A nanobody against an AraC/XylS-type helix-turn-helix domain

The site on this HTH araC/xylS-type domain-containing protein, from an uncultured Woeseiaceae bacterium, posed a problem of mixed chemistry. Its helices and loops set hydrophobic side chains beside acidic and basic ones, so a binder had to cover greasy surface without stranding charges. All structures and binding changes here were computed, and none was measured.

Target: MKHGGDFIDSLNRVLGQSYTTSTLSVSQMAARMRISERQLQRRVKALTGLSPKQYLRRYRLEQSLVYLRDGVPVGEVAKAAGFSSHAYFTSCFKAEFGATPSRFQQGCR

Starting nanobody: EVQLVESGGGLVQAGESLRLSCAASGSIESFNFVGWYRQPPGKQREGVAAILNGDYLVYAESVKGRFAISKANAKNTVYLQMNSLRPEDTAVYYCKVSNIATSYWGQGTQVTVSS

Co-folded model of the target and the binder:
């Protein structure tokens, strides 16, 4: 049986295929991983310290860094990263990275 | 490591079309940004078009409706179809792929549009 890194690699592969769907649920994540929701919650918490919902949100925010660094217009980034609203994206981004998406992008210049 | 090679540039008259290709030496499926940039003479490099996470398309306002980005994963190739070309589209065109860890640039292909 492989190490915990293989689980995270599998999770990232599932998220890479689906994270842009704003309605992606923890139960759908578990189904795509072919495990129970309880097992997903236990394994993600043990390996990352996060709930699956927190992990997905951080995954989306990390993908948005790539888009901002590469010059994607800020107005496109929230939707492209799977957030249901621009306001929620901005709040989460600032909480995670300490600056608004617009301010971050200007610093990439 | 992935190497990118652009091709399909050249000299054309205004109103004509060109199709650029960007061949990658390996898989491009792990990159959540795949895109084209251009550098007009004497100006800074600017974004033209991108595919985000394989299916979200973004275009610069100046090229919307005229340019179309696409990719063929089986061929590890990114394309830029450029229609209704104008003299102001004259530039060196570069492709780029990126993820959180790294990015790779092509060496560029010249597109020159004469009036």
């Amino acid at each position: 049986m492989k190490h915990g890194g293989d689980f995270i690699d599998s999770l990232n592969r599932v998220l890479g295929q689906s994270y842009t769907t704003s309605t992606l649920s923890v139960s759908q994540m578990a189904a795509r991983m072919r495990i129970s929701e309880r097992q997903l919650q236990r394994r993600v918490k043990a390996l990352t310290g996060l709930s699956p919902k927190q992990y997905l949100r951080r995954y989306r925010l990390e993908q948005s860094l790539v888009y901002l660094r590469d010059g994607v217009p800020v107005g496109e980034v929230a939707k492209a990263a799977g957030f249901s609203s621009h306001a929620y994206f901005t709040s989460c981004f600032k909480a995670e990275f300490g600056a608004t998406p617009s301010r971050f992008q200007q610093g990439c210049r | 490591e992935v190497q990118l090679v652009e091709s399909g540039g050249g000299l054309v008259q205004a109103g004509e079309s060109l199709r650029l290709s960007c061949a990658a030496s390996g898989s491009i499926e792990s990159f959540n940004f795949v895109g084209w940039y251009r550098q007009p003479p004497g100006k800074q490099r600017e974004g033209v078009a991108a595919i985000l996470n394989g299916d979200y398309l973004v275009y610069a306002e100046s090229v919307k409706g005229r340019f179309a980005i696409s990719k063929a994963n089986a061929k590890n190739t990114v394309y830029l179809q450029m229609n209704s070309l104008r003299p102001e589209d004259t530039a060196v065109y570069y492709c780029k792929v990126s993820n959180i860890a790294t990015s790779y640039w092509g060496q560029g292909t010249q597109v020159t549009v004469s009036s």

Numbering runs sequentially along each chain, without an antibody scheme. Swaps were made in the nanobody, and contact partners belong to the target unless stated otherwise. Each mutant was built from and compared with the best design so far, called the working design.

The first mutant combined N32F in CDR1 with K96S in CDR3. N32 had hydrogen-bonded to Q63 and touched V66, while K96 had formed a salt bridge with D70. Predicted binding was far weaker, and the nanobody could not be placed reliably. Both polar interactions may have mattered, but their effects could not be separated here.

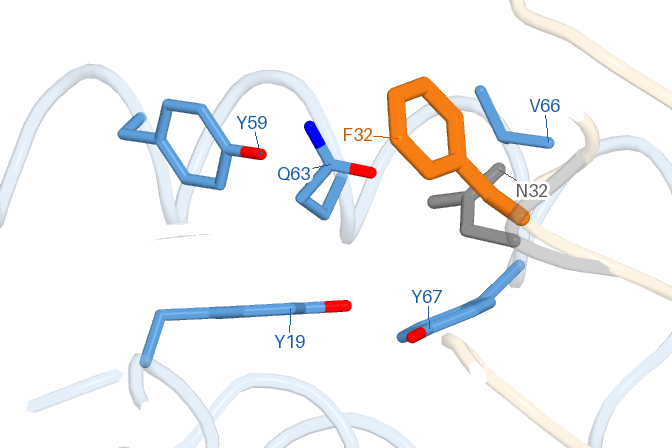
N32F near target Y19, Q63, V66 and Y67, with the old side chain gray, the new one orange and target residues blue. Here and below, any dashes link polar atoms that lie close in one sampled model; the description keeps to bonds found in a majority of the models.

I100L altered a CDR3 residue that had rested against V66. Predicted binding was stronger, and this became the working design. Leucine reached E62 and L65 as well as V66, suggesting that branching farther from the backbone spread it better along that helix.

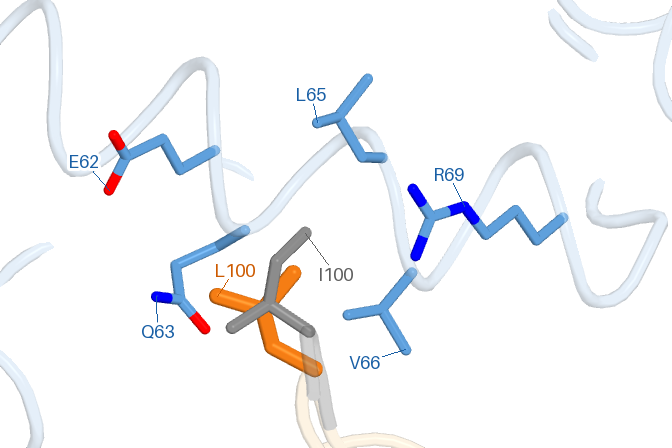
I100L with target E62, L65, V66 and R69.

N99L replaced a CDR3 asparagine that only grazed V66 in the working design. The swap was computed to be highly unfavorable, yielding no dependable complex. That faint contact did not explain the loss; asparagine may have supported the loop's shape.

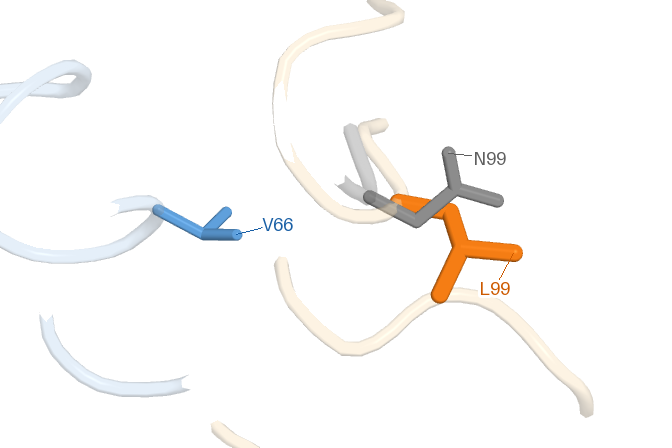
N99L laid onto the earlier design's pose, beside target V66.

L52F and N53F went into CDR2 together, where L52 had nestled against Y67, V72 and A80, and N53 against Y19 and T20. The mutant was a much poorer predicted binder. It docked differently, with F52 against L65, F97 and F104 and F53 against L65, V66 and R69. The rings probably did not fit the original arrangement.

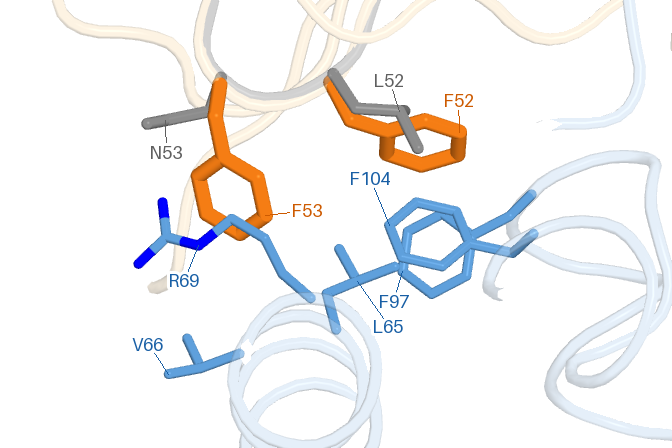
L52F and N53F with target L65, V66, R69, F97 and F104, the old binder laid onto the new pose.

L52F was then made alone, again replacing the leucine among Y67, V72 and A80. Predicted binding was far weaker, with no trustworthy placement. This swap was thus damaging by itself, perhaps because the ring was too large for the space.

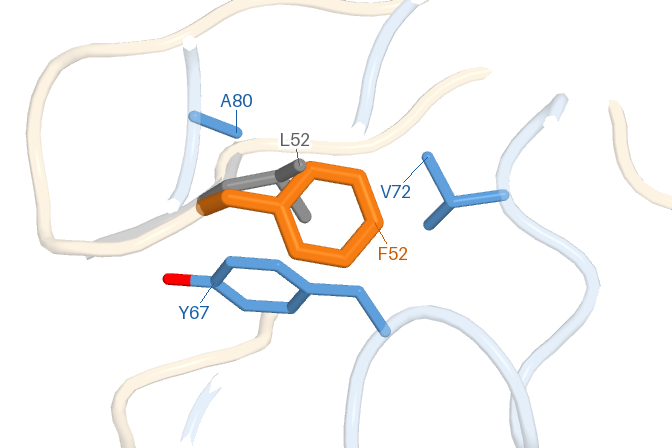
L52F laid onto the earlier design's pose, with target Y67, V72 and A80.

Y56F removed the hydroxyl from a CDR2 tyrosine that had hydrogen-bonded to E76 and lain against E76, K79 and A80. The change was computed to be strongly unfavorable. The ring kept K79 and A80, but both it and nanobody V58 lost touch with E76. The hydroxyl apparently helped secure this edge of the interface.

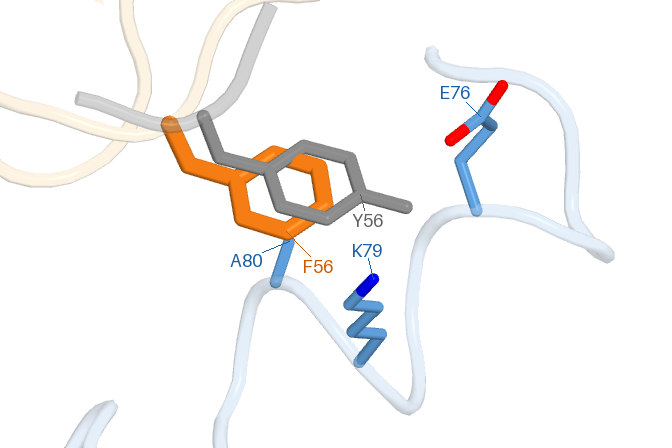
Y56F with target E76, K79 and A80.

L52Q put an amide where leucine had met Y67, V72 and A80. Predicted binding was much weaker, and no reliable binding mode emerged. A polar group was probably a poor match for these largely hydrophobic neighbors.

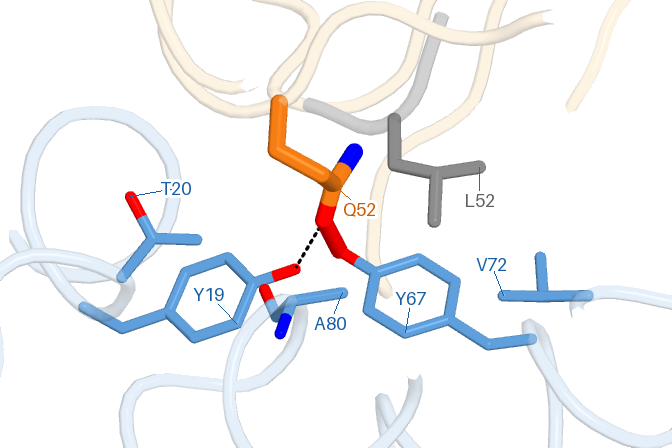
L52Q with target Y19, T20, Y67, V72 and A80.

S98N enlarged a CDR3 serine that had hydrogen-bonded to D70. The result was a far poorer predicted binder whose placement was uncertain. Asparagine can also donate hydrogen bonds, so its size or geometry was the likely problem.

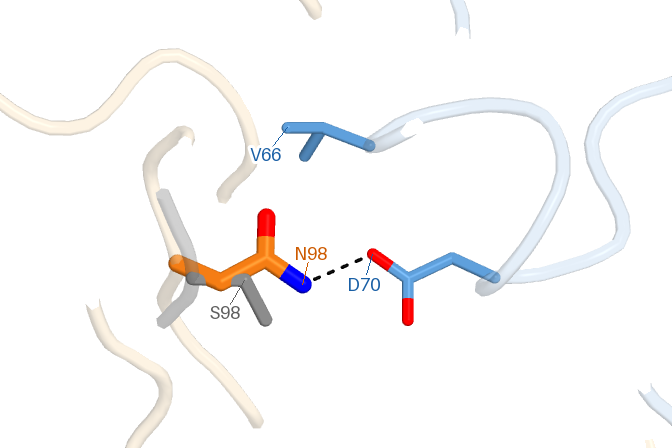
S98N with target V66 and D70.

N53S shortened the CDR2 residue that had leaned on Y19 and T20. The swap was computed to be favorable and joined I100L in the working design. Serine touched and hydrogen-bonded to Y19 and made a backbone hydrogen bond with Y67, while nanobody framework residue Y37 gained a hydrogen bond to D70. The smaller side chain may have let the loop settle closer.

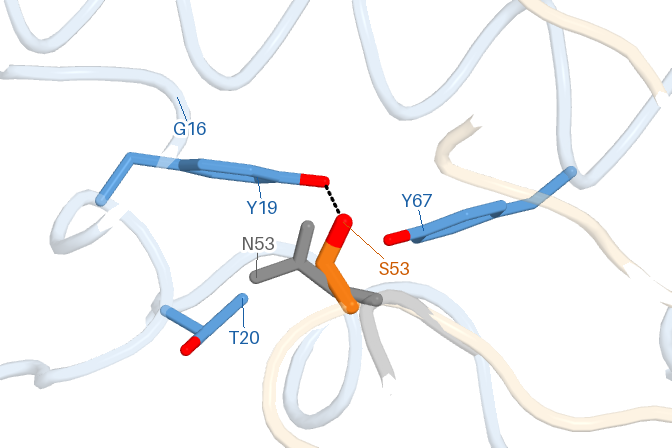
N53S with target G16, Y19, T20 and Y67.

G54P in CDR2 came with T102A in CDR3. G54 had only brushed T20, and T102 had no steady partner. Predicted binding was stronger, and both swaps were carried forward. P54 skimmed G16, Y19 and T20, and A102 skimmed R69. Nanobody L52 gained contact with A80, S53 traded its earlier Y19 contacts for a backbone hydrogen bond, and Y37 lost its new bond. Proline may have stiffened the loop, but neither swap could be credited alone.

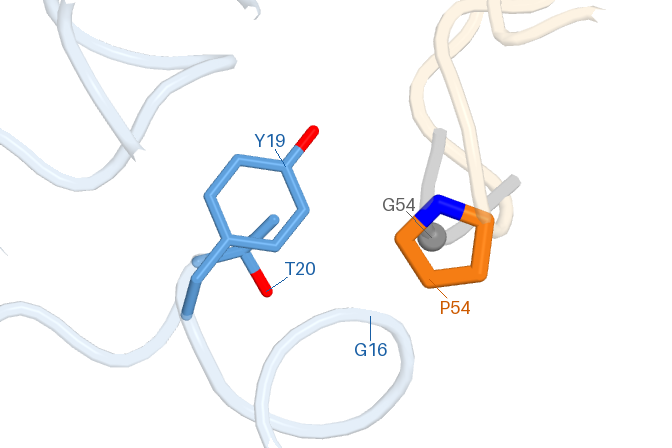
G54P with target G16, Y19 and T20, the old binder laid onto the new pose.

Y56L put an aliphatic side chain in place of the tyrosine that had bonded to E76 and covered K79 and A80. This mutant was a much poorer predicted binder, without a credible docked structure. Hydrophobicity alone seemed unable to replace the ring and hydroxyl.

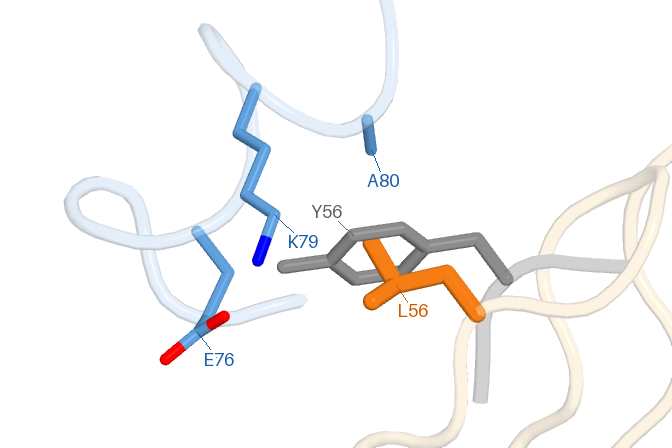
Y56L with target E76, K79 and A80.

E29A removed a CDR1 charge that had made no lasting target contact. Predicted binding was essentially unchanged, and the swap was not kept. Alanine found no partner either, consistent with a position outside the interface.

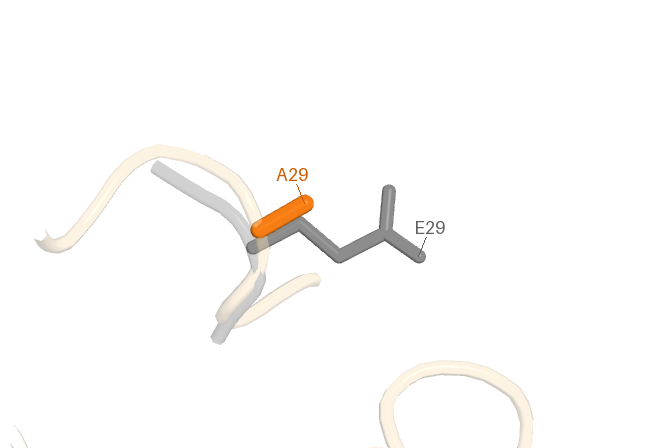
E29A, with no target residue close enough to be drawn.

Y56D substituted a short acid for the tyrosine beside E76, K79 and A80. It was computed to be very unfavorable, and the complex could not be modelled with confidence. Aspartate lacked the ring's reach and may have been repelled by E76.

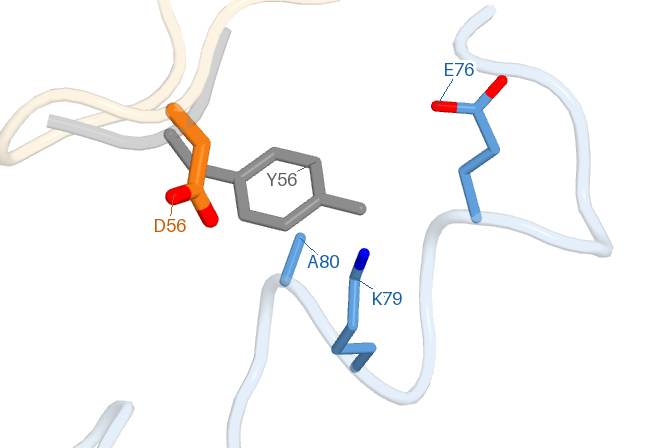
Y56D with target E76, K79 and A80.

Y56R and K96R were combined, replacing the tyrosine bonded to E76 and the lysine paired with D70. Predicted binding was weaker. R96 preserved the salt bridge, whereas R56 touched K79 and A80 but lost E76 and brought its positive charge near K79. Nanobody L52 and V58 also shed contacts. Position 56 was the likelier cause, though the swaps were not separated.

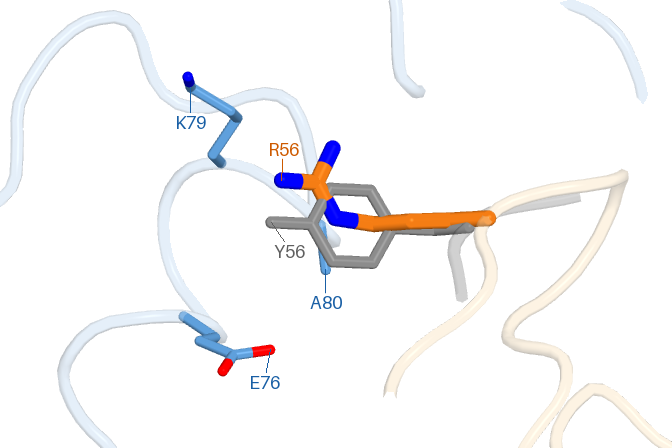
Y56R with target E76, K79 and A80.

L52I moved the branch point of the side chain lying among Y67, V72 and A80. Predicted binding was far weaker. Isoleucine kept all three partners and nanobody P54 gained contact with T20, but S53 lost its backbone bond to Y67, V58 left V72, and K96 sat less snugly against D70. Branching next to the backbone may have shifted the loop.

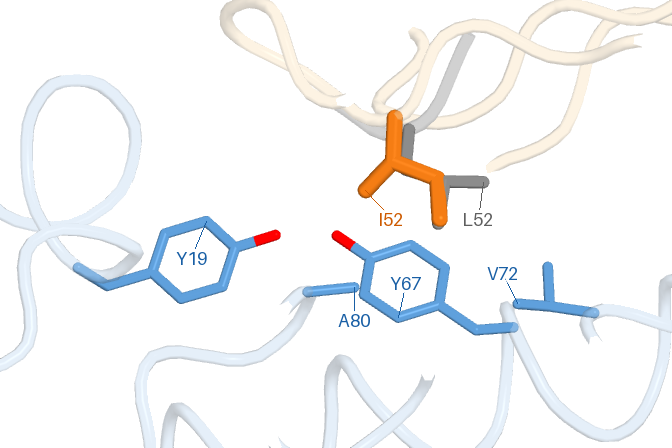
L52I with target Y19, Y67, V72 and A80.

S53M was paired with L100A. S53 had made backbone hydrogen bonds with Y19 and Y67, while L100 had covered E62, L65 and V66 and made a backbone bond with R69. The pair was computed to be highly unfavorable. M53 hardly met Y19 and Y67, and A100 hardly met V66 and R69. Crowding at 53, lost hydrophobic coverage at 100, or both could have been responsible.

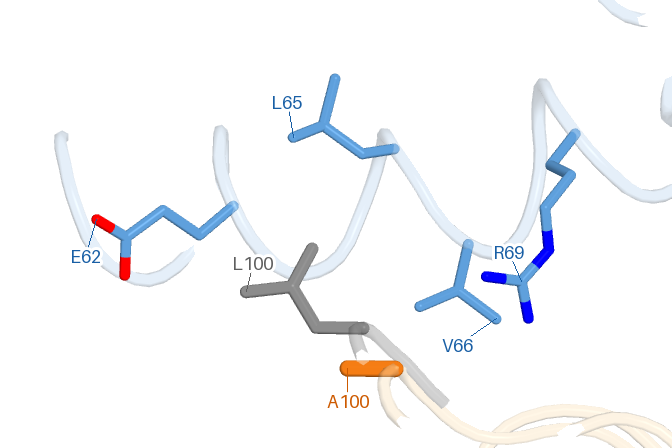
L100A with target E62, L65, V66 and R69.

N32F returned as a single swap, replacing an asparagine that now touched Y67 as well as V66 and still bonded to Q63. It gave a much poorer predicted binder. The ring met Q63 and V66 without the hydrogen bond, and nanobody L52, V58 and L100 lost contacts. The missing amide, the added bulk, or both probably unsettled the fit.

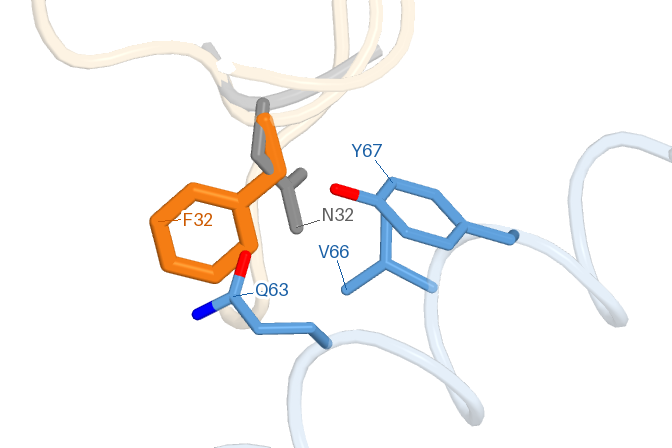
N32F with target Q63, V66 and Y67.

F33K put a charge where a CDR1 ring had lain against D70 and V72. Predicted binding was much weaker. Lysine kept both partners, reached Y67 and formed a salt bridge with D70, but nanobody N32, K96 and L100 lost contacts. With K96 already serving D70, another bridge apparently could not repay the loss of the ring.

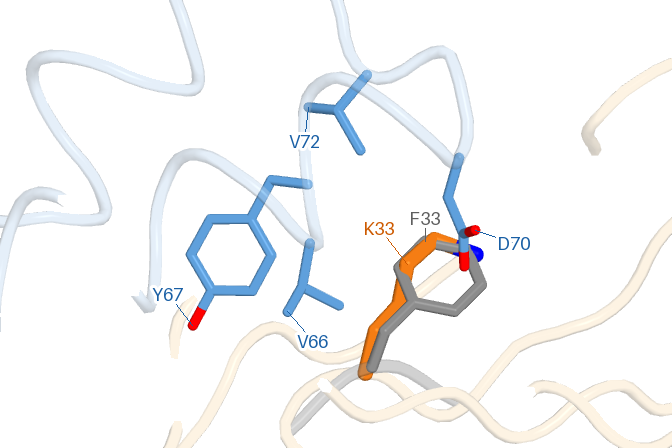
F33K with target V66, Y67, D70 and V72.

N32V placed a small hydrophobe where asparagine had bonded to Q63 and touched V66 and Y67. This was computed to be strongly unfavorable. Valine retained V66 and Y67 but lost Q63, and nanobody L52 and V58 again lost contacts. Since small and large replacements both fared badly, the hydrogen bond was the likely common factor.

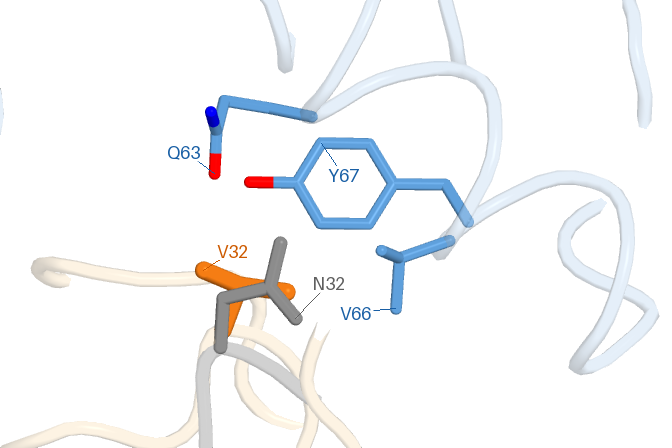
N32V with target Q63, V66 and Y67.

The best design overall carried N53S, G54P, I100L and T102A. It was a far better predicted binder than the start, with a confidently modelled interface.

Final nanobody: EVQLVESGGGLVQAGESLRLSCAASGSIESFNFVGWYRQPPGKQREGVAAILSPDYLVYAESVKGRFAISKANAKNTVYLQMNSLRPEDTAVYYCKVSNLAASYWGQGTQVTVSS

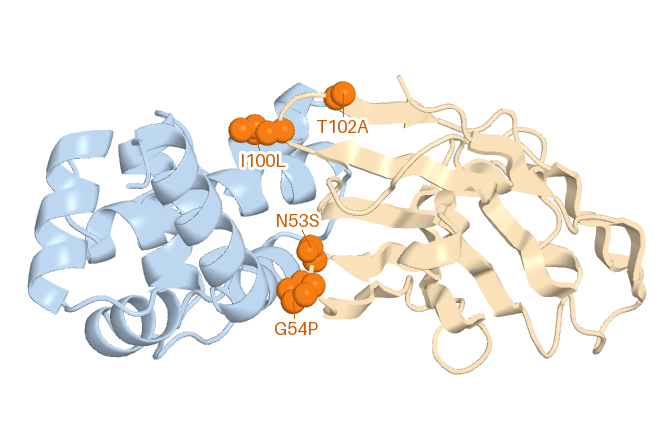
The final complex, with the target pale blue, the nanobody pale orange and side chains differing from the start as orange spheres.

The predictions favored closely fitted hydrophobic side chains in the nanobody: leucine at 52 against target Y67, V72 and A80, leucine at 100 along E62, L65 and V66, and phenylalanine at 33 over D70 and V72. They also favored specific polar partners, with nanobody N32 bonding to Q63, Y56 offering its hydroxyl to E76 and its ring to K79 and A80, and K96, S98 and Y37 surrounding D70. Serine suited position 53 near target Y19, asparagine was preferred to leucine at 99, and P54 and A102 were supported only as a pair. The changes to avoid were extra bulk or altered branching at 52, a polar group there, enlargement at 98, lysine at 33, and any swap that gave up the hydrogen bonds to target Q63 or E76.